Biochemist: The surface to cover is a mostly apolar patch where two helices of the target lie beside strands and short loops, with a few polar groups around it. The target is a DUF1330 domain-containing protein, possibly one domain of it, and the binder is an 85-residue minibinder.
Target sequence: MPKGYVIITEDIKDPAGMAEYAKAAGPTMGGATILAVDQKAEVVEGTWHGTQTVVLEFPSVEAAREWYFSDAYQAAAKIRQSVADCNGVILSGFSS
Starting binder sequence: MTEFEALLEELKEALEEEDADEILDVAEEMLEYPDEASEEAFIYLINVYNEAYSIAGRDGVSKEEFEEAIEKIEKLVDKIVEEQQ

In silico complex, binder last:
Amino acid sequence: MPKGYVIITEDIKDPAGMAEYAKAAGPTMGGATILAVDQKAEVVEGTWHGTQTVVLEFPSVEAAREWYFSDAYQAAAKIRQSVADCNGVILSGFSS
Amino acid sequence: MTEFEALLEELKEALEEEDADEILDVAEEMLEYPDEASEEAFIYLINVYNEAYSIAGRDGVSKEEFEEAIEKIEKLVDKIVEEQQ
């Protein structure tokens, strides 16, 4: 089963508010692996949105979607979106 | 000494003992003091909290996953110290 990945870039406007997001999001993250969190990503081509890039891995795209659209995560995501300008994607790893 | 700085010393002690539950508890308390840290240090702290949450008391965390998270936390704490002097 191919892995699911979530990449979120964050242009953080309110660091204290991001702490509130982290506390709300933490309980929802049991199915995720944090693969990368980088405040100083090196831009090698073009432009890159945000000061922080987050890469998450899930057992499948379906698991990533269930997490992202869950009521619990969406409540946390509203906090994140109120304190940071964000881009986000869900993408699929290779199938077997 | 600010509350953030006192807690940072506790965080370093918990990290030395590799006590994930203590690391999480101290990091969570430090989140209450955003005005006592630089913005960059505070964001590094948030990432300490996230890494600690991923391994504290969770079933199914492998030895390799635990060791990797501890190493990430160590590097993040070094960054906090650098930003706070």
Where do the two touch?

Structural biologist: Mostly through the binder's helix 3. There F42, I43 and I46 meet the target's I12, P15, A16, M18 and A19. N47 reaches V37 and Q52, Y49 covers A22 and K23, and Y53 lies on G26 and P27. Helix 2 adds L31, against A19 and K23, and E32, which pairs with K23. Both the structures and the outcomes here are computed from modelled complexes, not measured. This design is the first incumbent.

Biochemist: The first step is at I43, in the middle of helix 3. What does the swap I43E do?

Structural biologist: It is predicted to be severely damaging, so the incumbent stays. The binder's isoleucine sits against the target's I12, P15 and Q39. With glutamate, the model no longer places the binder with confidence. A likely reason is that a charged side chain is poorly suited to a site lined by I12 and P15.

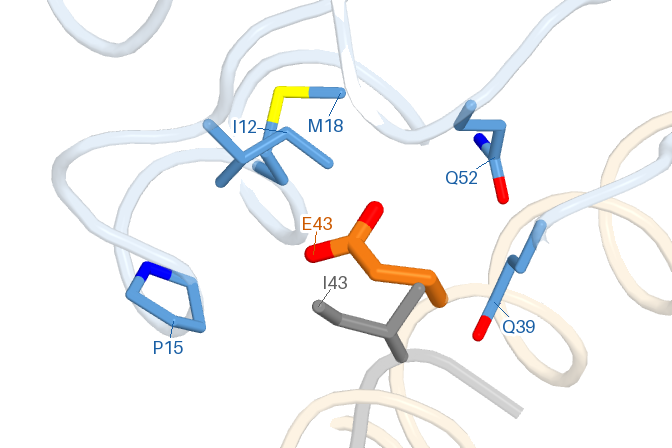
Close-up of I43E, with the old side chain in gray, the new one in orange and the target's I12, P15, M18, Q39 and Q52 in blue. The close-ups each come from a single predicted structure, whose polar contacts are dashed; some don't hold up in repeat predictions, and the text doesn't count them.

Biochemist: The next step keeps that position apolar: I43L. How does it fare?

Structural biologist: The modelled interaction gets much weaker, and the incumbent is kept. Leucine still touches the target's I12, P15 and Q39, so the loss doesn't show at the site itself. It shows nearby: the binder's E40 loses its salt bridge with K40, I46 loses A19, and N47 loses its hydrogen bond to Q52. Leucine is as apolar as isoleucine and the same size, so the difference may lie in side-chain shape.

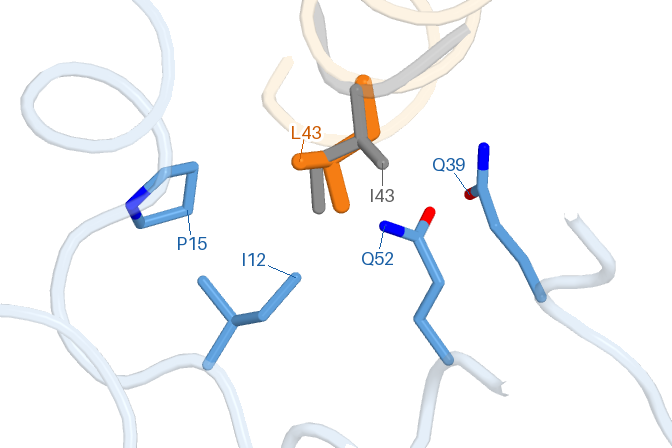
Close-up of I43L with the target's I12, P15, Q39 and Q52.

Biochemist: One turn further along helix 3 is N47. What about N47V?

Structural biologist: This swap is expected to reduce affinity greatly, and it isn't carried forward. Asparagine touches the target's V37 and hydrogen-bonds to Q52. Valine keeps V37 but has no polar group to offer Q52, which probably explains much of the cost. The binder's R58 also loses its hydrogen bond to the backbone of G30, while E40 gains contact with Q39 and I46 with A22.

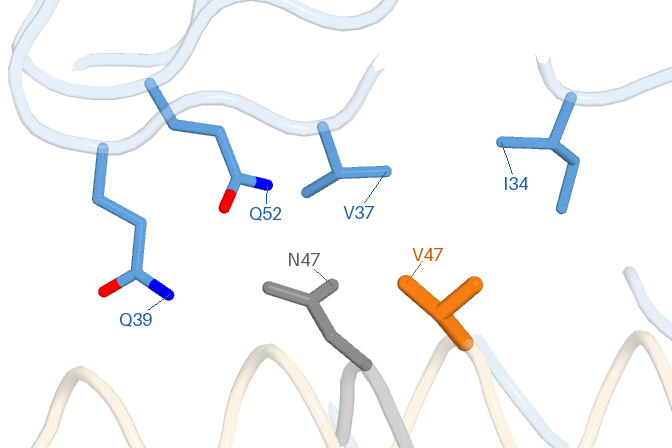
Close-up of N47V with the target's I34, V37, Q39 and Q52.

Biochemist: Back to the original I43, then. What happens with I43H?

Structural biologist: Histidine is predicted to be strongly damaging there, and the incumbent stands. Isoleucine's contacts with the target's I12, P15 and Q39 can't be relied on any more, because the model finds no dependable arrangement of the two chains. Histidine's polar ring is probably a poor replacement for an apolar side chain here.

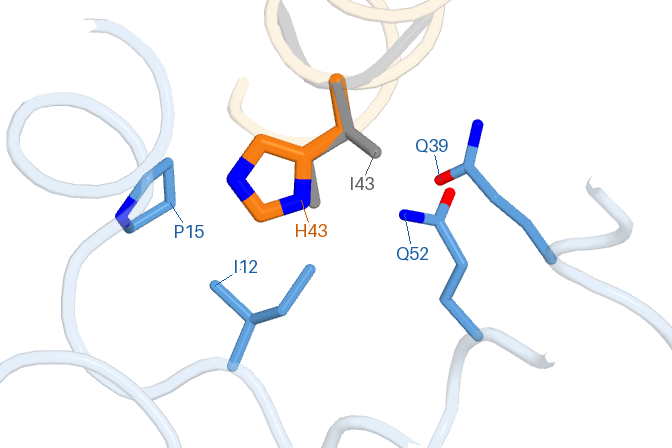
Close-up of I43H, laid onto the earlier design's pose, with the target's I12, P15, Q39 and Q52.

Biochemist: The following step is I46V, a smaller apolar side chain on the same helix. What is the result?

Structural biologist: The modelled interaction gets plainly weaker, though it doesn't collapse, and the incumbent remains. The binder's I46 touches the target's M18 and A19; valine holds M18 but not A19, in keeping with its smaller size. Elsewhere I43 gains M18 and E40 loses its salt bridge with K40. The contacts don't settle which change matters most.

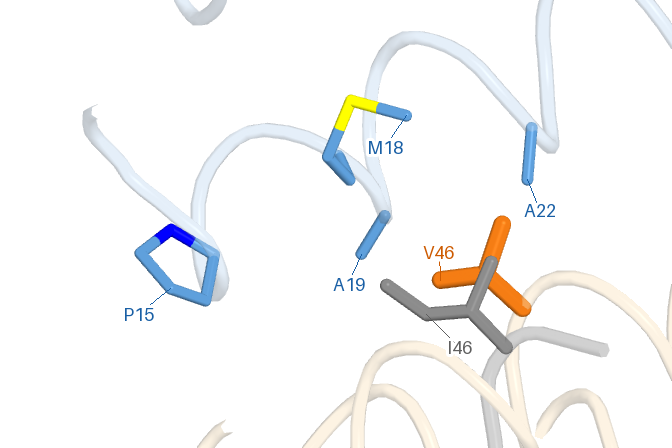
Close-up of I46V with the target's P15, M18, A19 and A22.

Biochemist: What if position 43 takes an aromatic side chain, as in I43F?

Structural biologist: It is expected to reduce affinity greatly, so I43 stays in the incumbent. Phenylalanine is apolar, yet the model has no confident placement for this variant against the target's I12, P15 and Q39. Its ring is bulkier than isoleucine, and the site may not have room for it.

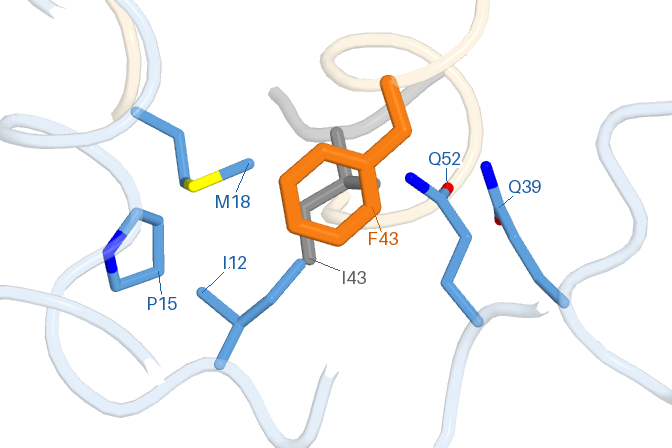
Close-up of I43F with the target's I12, P15, M18, Q39 and Q52.

Biochemist: N50 is also on helix 3. How does N50G turn out?

Structural biologist: N50G is predicted to be very damaging, and it is dropped. That is a large effect for a residue that only grazes the target's A22 and I34. After the swap, the predicted complex is no longer dependable. Glycine makes helices more flexible, so the harm may come through the binder's own fold more than through lost contact.

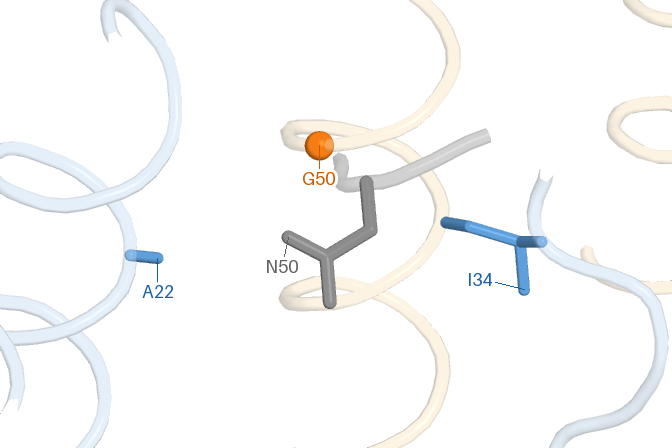
Close-up of N50G with the target's A22 and I34.

Biochemist: P34 is in the loop between helices 2 and 3. What does P34Y do?

Structural biologist: The modelled interaction becomes far weaker, and the incumbent is unchanged. The binder's proline rests on the target's A16, and with tyrosine the model can't settle on how the chains meet. Tyrosine is much larger and lacks proline's rigidity; either difference could be responsible.

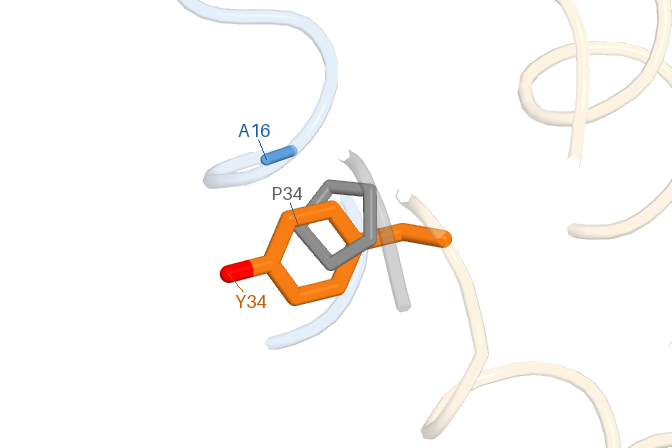
Close-up of P34Y with the target's A16.

Biochemist: Position 43 comes up again, with the largest side chain of all: I43W?

Structural biologist: Tryptophan is predicted to be heavily damaging, and the incumbent holds. No trustworthy contact with the target's I12, P15 or Q39 remains. As with phenylalanine, excess bulk is the likely problem.

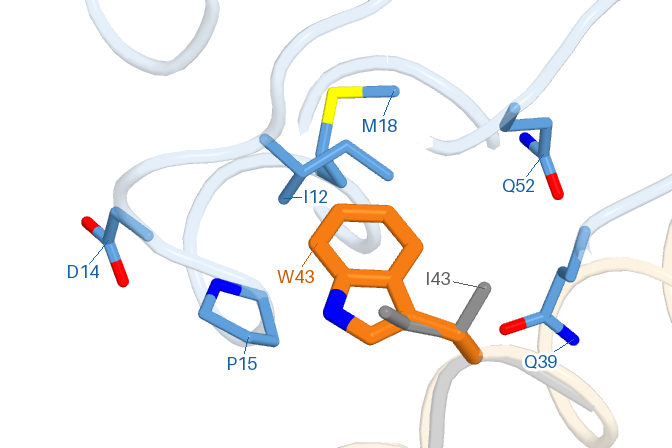
Close-up of I43W, laid onto the earlier design's pose, with the target's I12, D14, P15, M18, Q39 and Q52.

Biochemist: And the opposite direction, I43A?

Structural biologist: That too is expected to cost a great deal of affinity, so isoleucine stays. Alanine is apolar but small, and it probably leaves the space beside the target's I12 and P15 underfilled. The model again loses confidence in the whole arrangement.

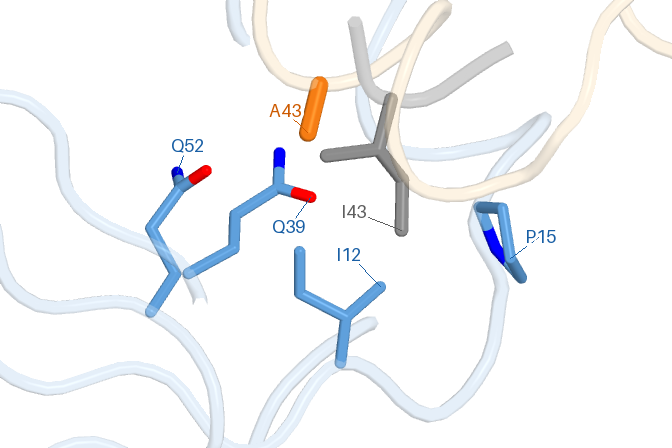
Close-up of I43A with the target's I12, P15, Q39 and Q52.

Biochemist: The neighbouring residue is Y44. What comes of Y44A?

Structural biologist: This one is predicted to be advantageous, by a plain margin, and the design carrying A44 becomes the incumbent. The binder's tyrosine lies on the target's Q39, while alanine only brushes it. K79, on the binder's helix 4, now touches Q39, perhaps because the smaller side chain leaves it room. The gain comes despite losses: E40 gives up its salt bridge with K40, and I43 its contact with P15.

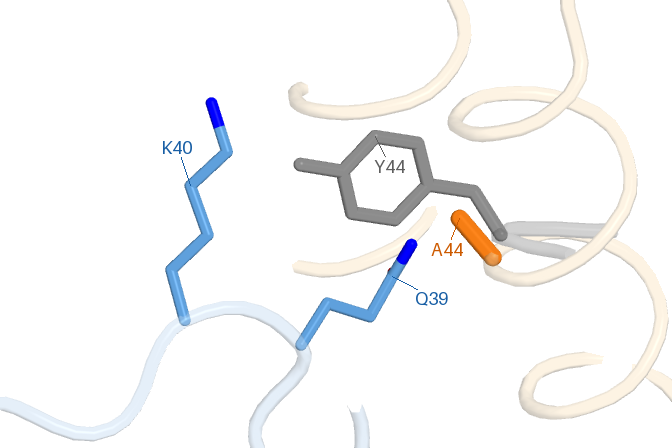
Close-up of Y44A with the target's Q39 and K40.

Biochemist: With A44 in place, the next step is Y53N, near the end of helix 3. What does it do?

Structural biologist: It is predicted to be severely damaging, and the incumbent keeps Y53. The binder's tyrosine covers the target's G26 and P27. Asparagine is smaller and has no aromatic ring, so it probably can't cover them in the same way, and the model no longer gives a confident complex.

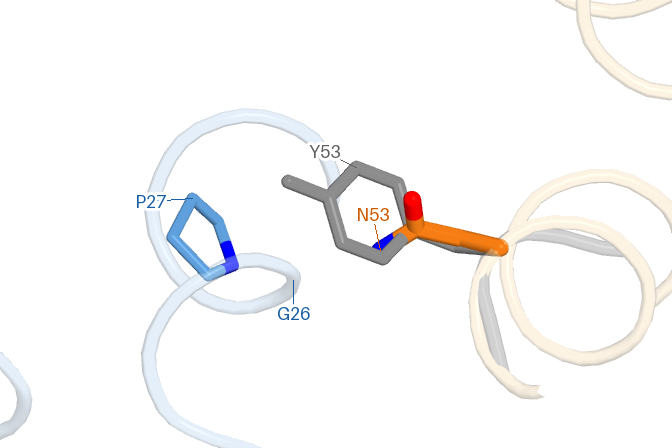
Close-up of Y53N, laid onto the earlier design's pose, with the target's G26 and P27.

Biochemist: E51 is on helix 3 as well. How does E51V do?

Structural biologist: The modelled interaction gets plainly stronger, and V51 joins A44 in the incumbent. The binder's glutamate lies against the target's I34, and valine touches that residue only lightly. The gain therefore doesn't come from more contact. It may come from removing a charge beside an apolar side chain.

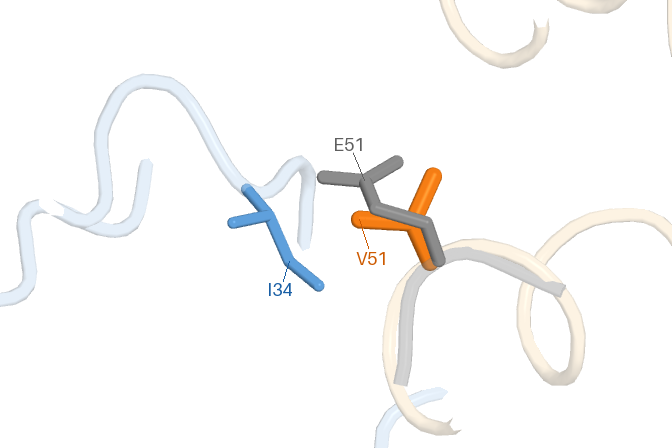
Close-up of E51V with the target's I34.

Biochemist: On this newer incumbent, position 47 is tried again, with N47D. What is the outcome?

Structural biologist: N47D is expected to reduce affinity greatly, and it goes no further. The contacts don't explain why. Aspartate still touches the target's V37 and still hydrogen-bonds to Q52. The binder's R58 even gains a hydrogen bond to the backbone of G30, and E83 a salt bridge with K40. What does change is charge: aspartate is negative where asparagine is neutral, and that may be what the site resists.

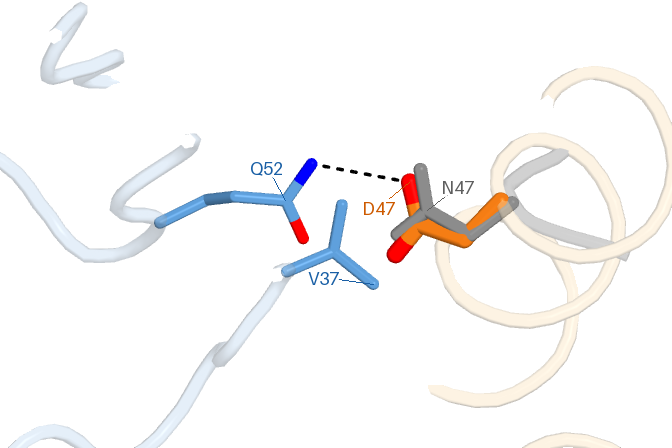
Close-up of N47D with the target's V37 and Q52.

Biochemist: Position 46 also returns, now with a polar side chain: I46T?

Structural biologist: It is predicted to be tolerated, with no real change either way, so the incumbent keeps I46. Threonine holds the target's M18 but loses A19. Around it, the binder's F42 gains A16, I43 gains P15 and N50 gains A22, which may offset the loss.

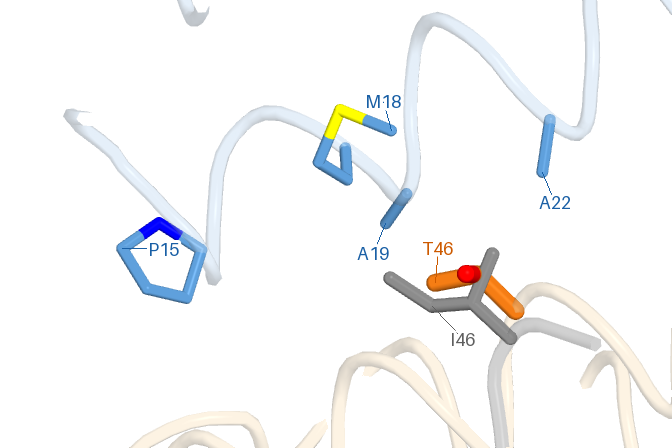
Close-up of I46T with the target's P15, M18, A19 and A22.

Biochemist: The next step moves to helix 4, with L76P. What follows?

Structural biologist: The modelled interaction gets plainly weaker, and the swap is rejected. The binder's leucine makes only slight contact with the target's V37, and proline makes none that lasts. K79 also loses Q39, though F42 gains A16. Proline tends to disrupt helices, so a disturbed helix 4 is a reasonable suspect.

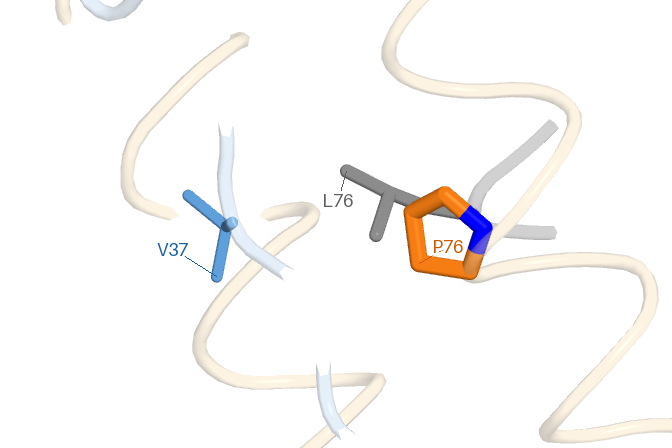
Close-up of L76P with the target's V37.

Biochemist: And V51L, which enlarges the apolar side chain now at 51?

Structural biologist: It makes no clear difference to predicted affinity, so V51 stays. Leucine makes fuller contact with the target's I34 than valine does, yet nothing is gained. That fits the idea that losing the charge at 51 matters more than filling the space.

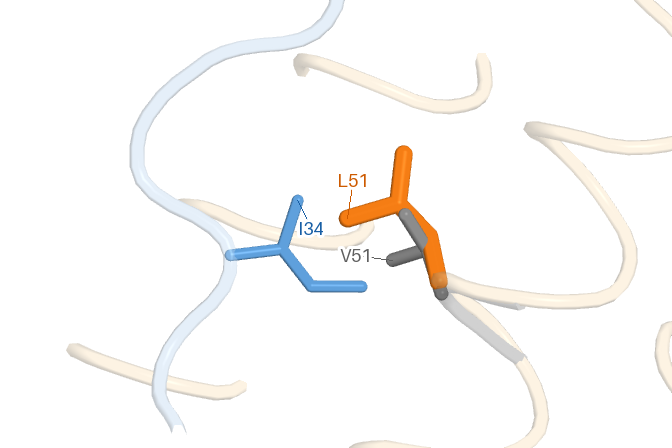
Close-up of V51L with the target's I34.

Biochemist: So which design stands at the end?

Structural biologist: The one carrying Y44A and E51V together. It is predicted to be far better than the start, with a confident modelled interface.
Final binder sequence: MTEFEALLEELKEALEEEDADEILDVAEEMLEYPDEASEEAFIALINVYNVAYSIAGRDGVSKEEFEEAIEKIEKLVDKIVEEQQ

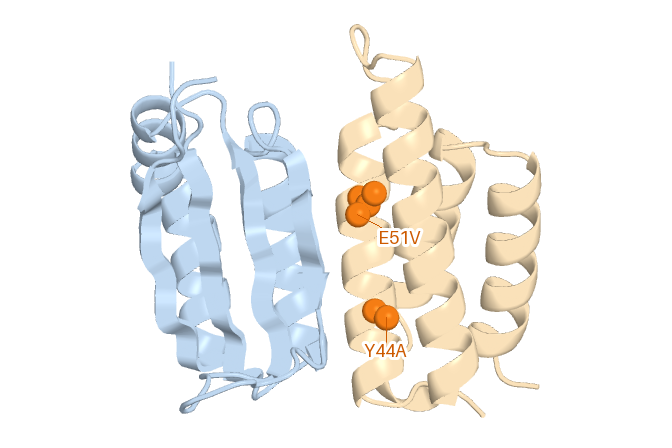
The whole final complex, with the target in pale blue, the binder in pale orange and the side chains that differ from the start as orange spheres.

Biochemist: What does this target want from a binder?

Structural biologist: The predictions favor a helix whose apolar face lies on the target's I12, P15, M18 and A19. Position 43 is the strictest: isoleucine is preferred to charged, polar, aromatic, smaller and even leucine side chains. Position 46 is more forgiving. Valine is predicted to cost something and threonine almost nothing, but they were judged in different backgrounds, so that comparison is loose.

Biochemist: And the other positions?

Structural biologist: Position 47 favors a neutral, polar asparagine facing the target's V37 and Q52. Valine loses the hydrogen bond, and aspartate fails even with it. Position 53 favors tyrosine over asparagine on G26 and P27, and position 34 favors proline over tyrosine beside A16. At 44, small alanine is preferred to tyrosine near Q39. At 51, an apolar side chain is preferred to glutamate near I34, with valine and leucine about equal.

Biochemist: What should a designer avoid?

Structural biologist: Charge at 43, 47 or 51, and bulk at 43. Glycine at 50 and proline at 76 are also predicted to be harmful, probably because helices 3 and 4 need to stay firm. Contact alone is a poor guide: I43L and N47D keep theirs and are still predicted to fail, while Y44A and E51V give some up and are predicted to help.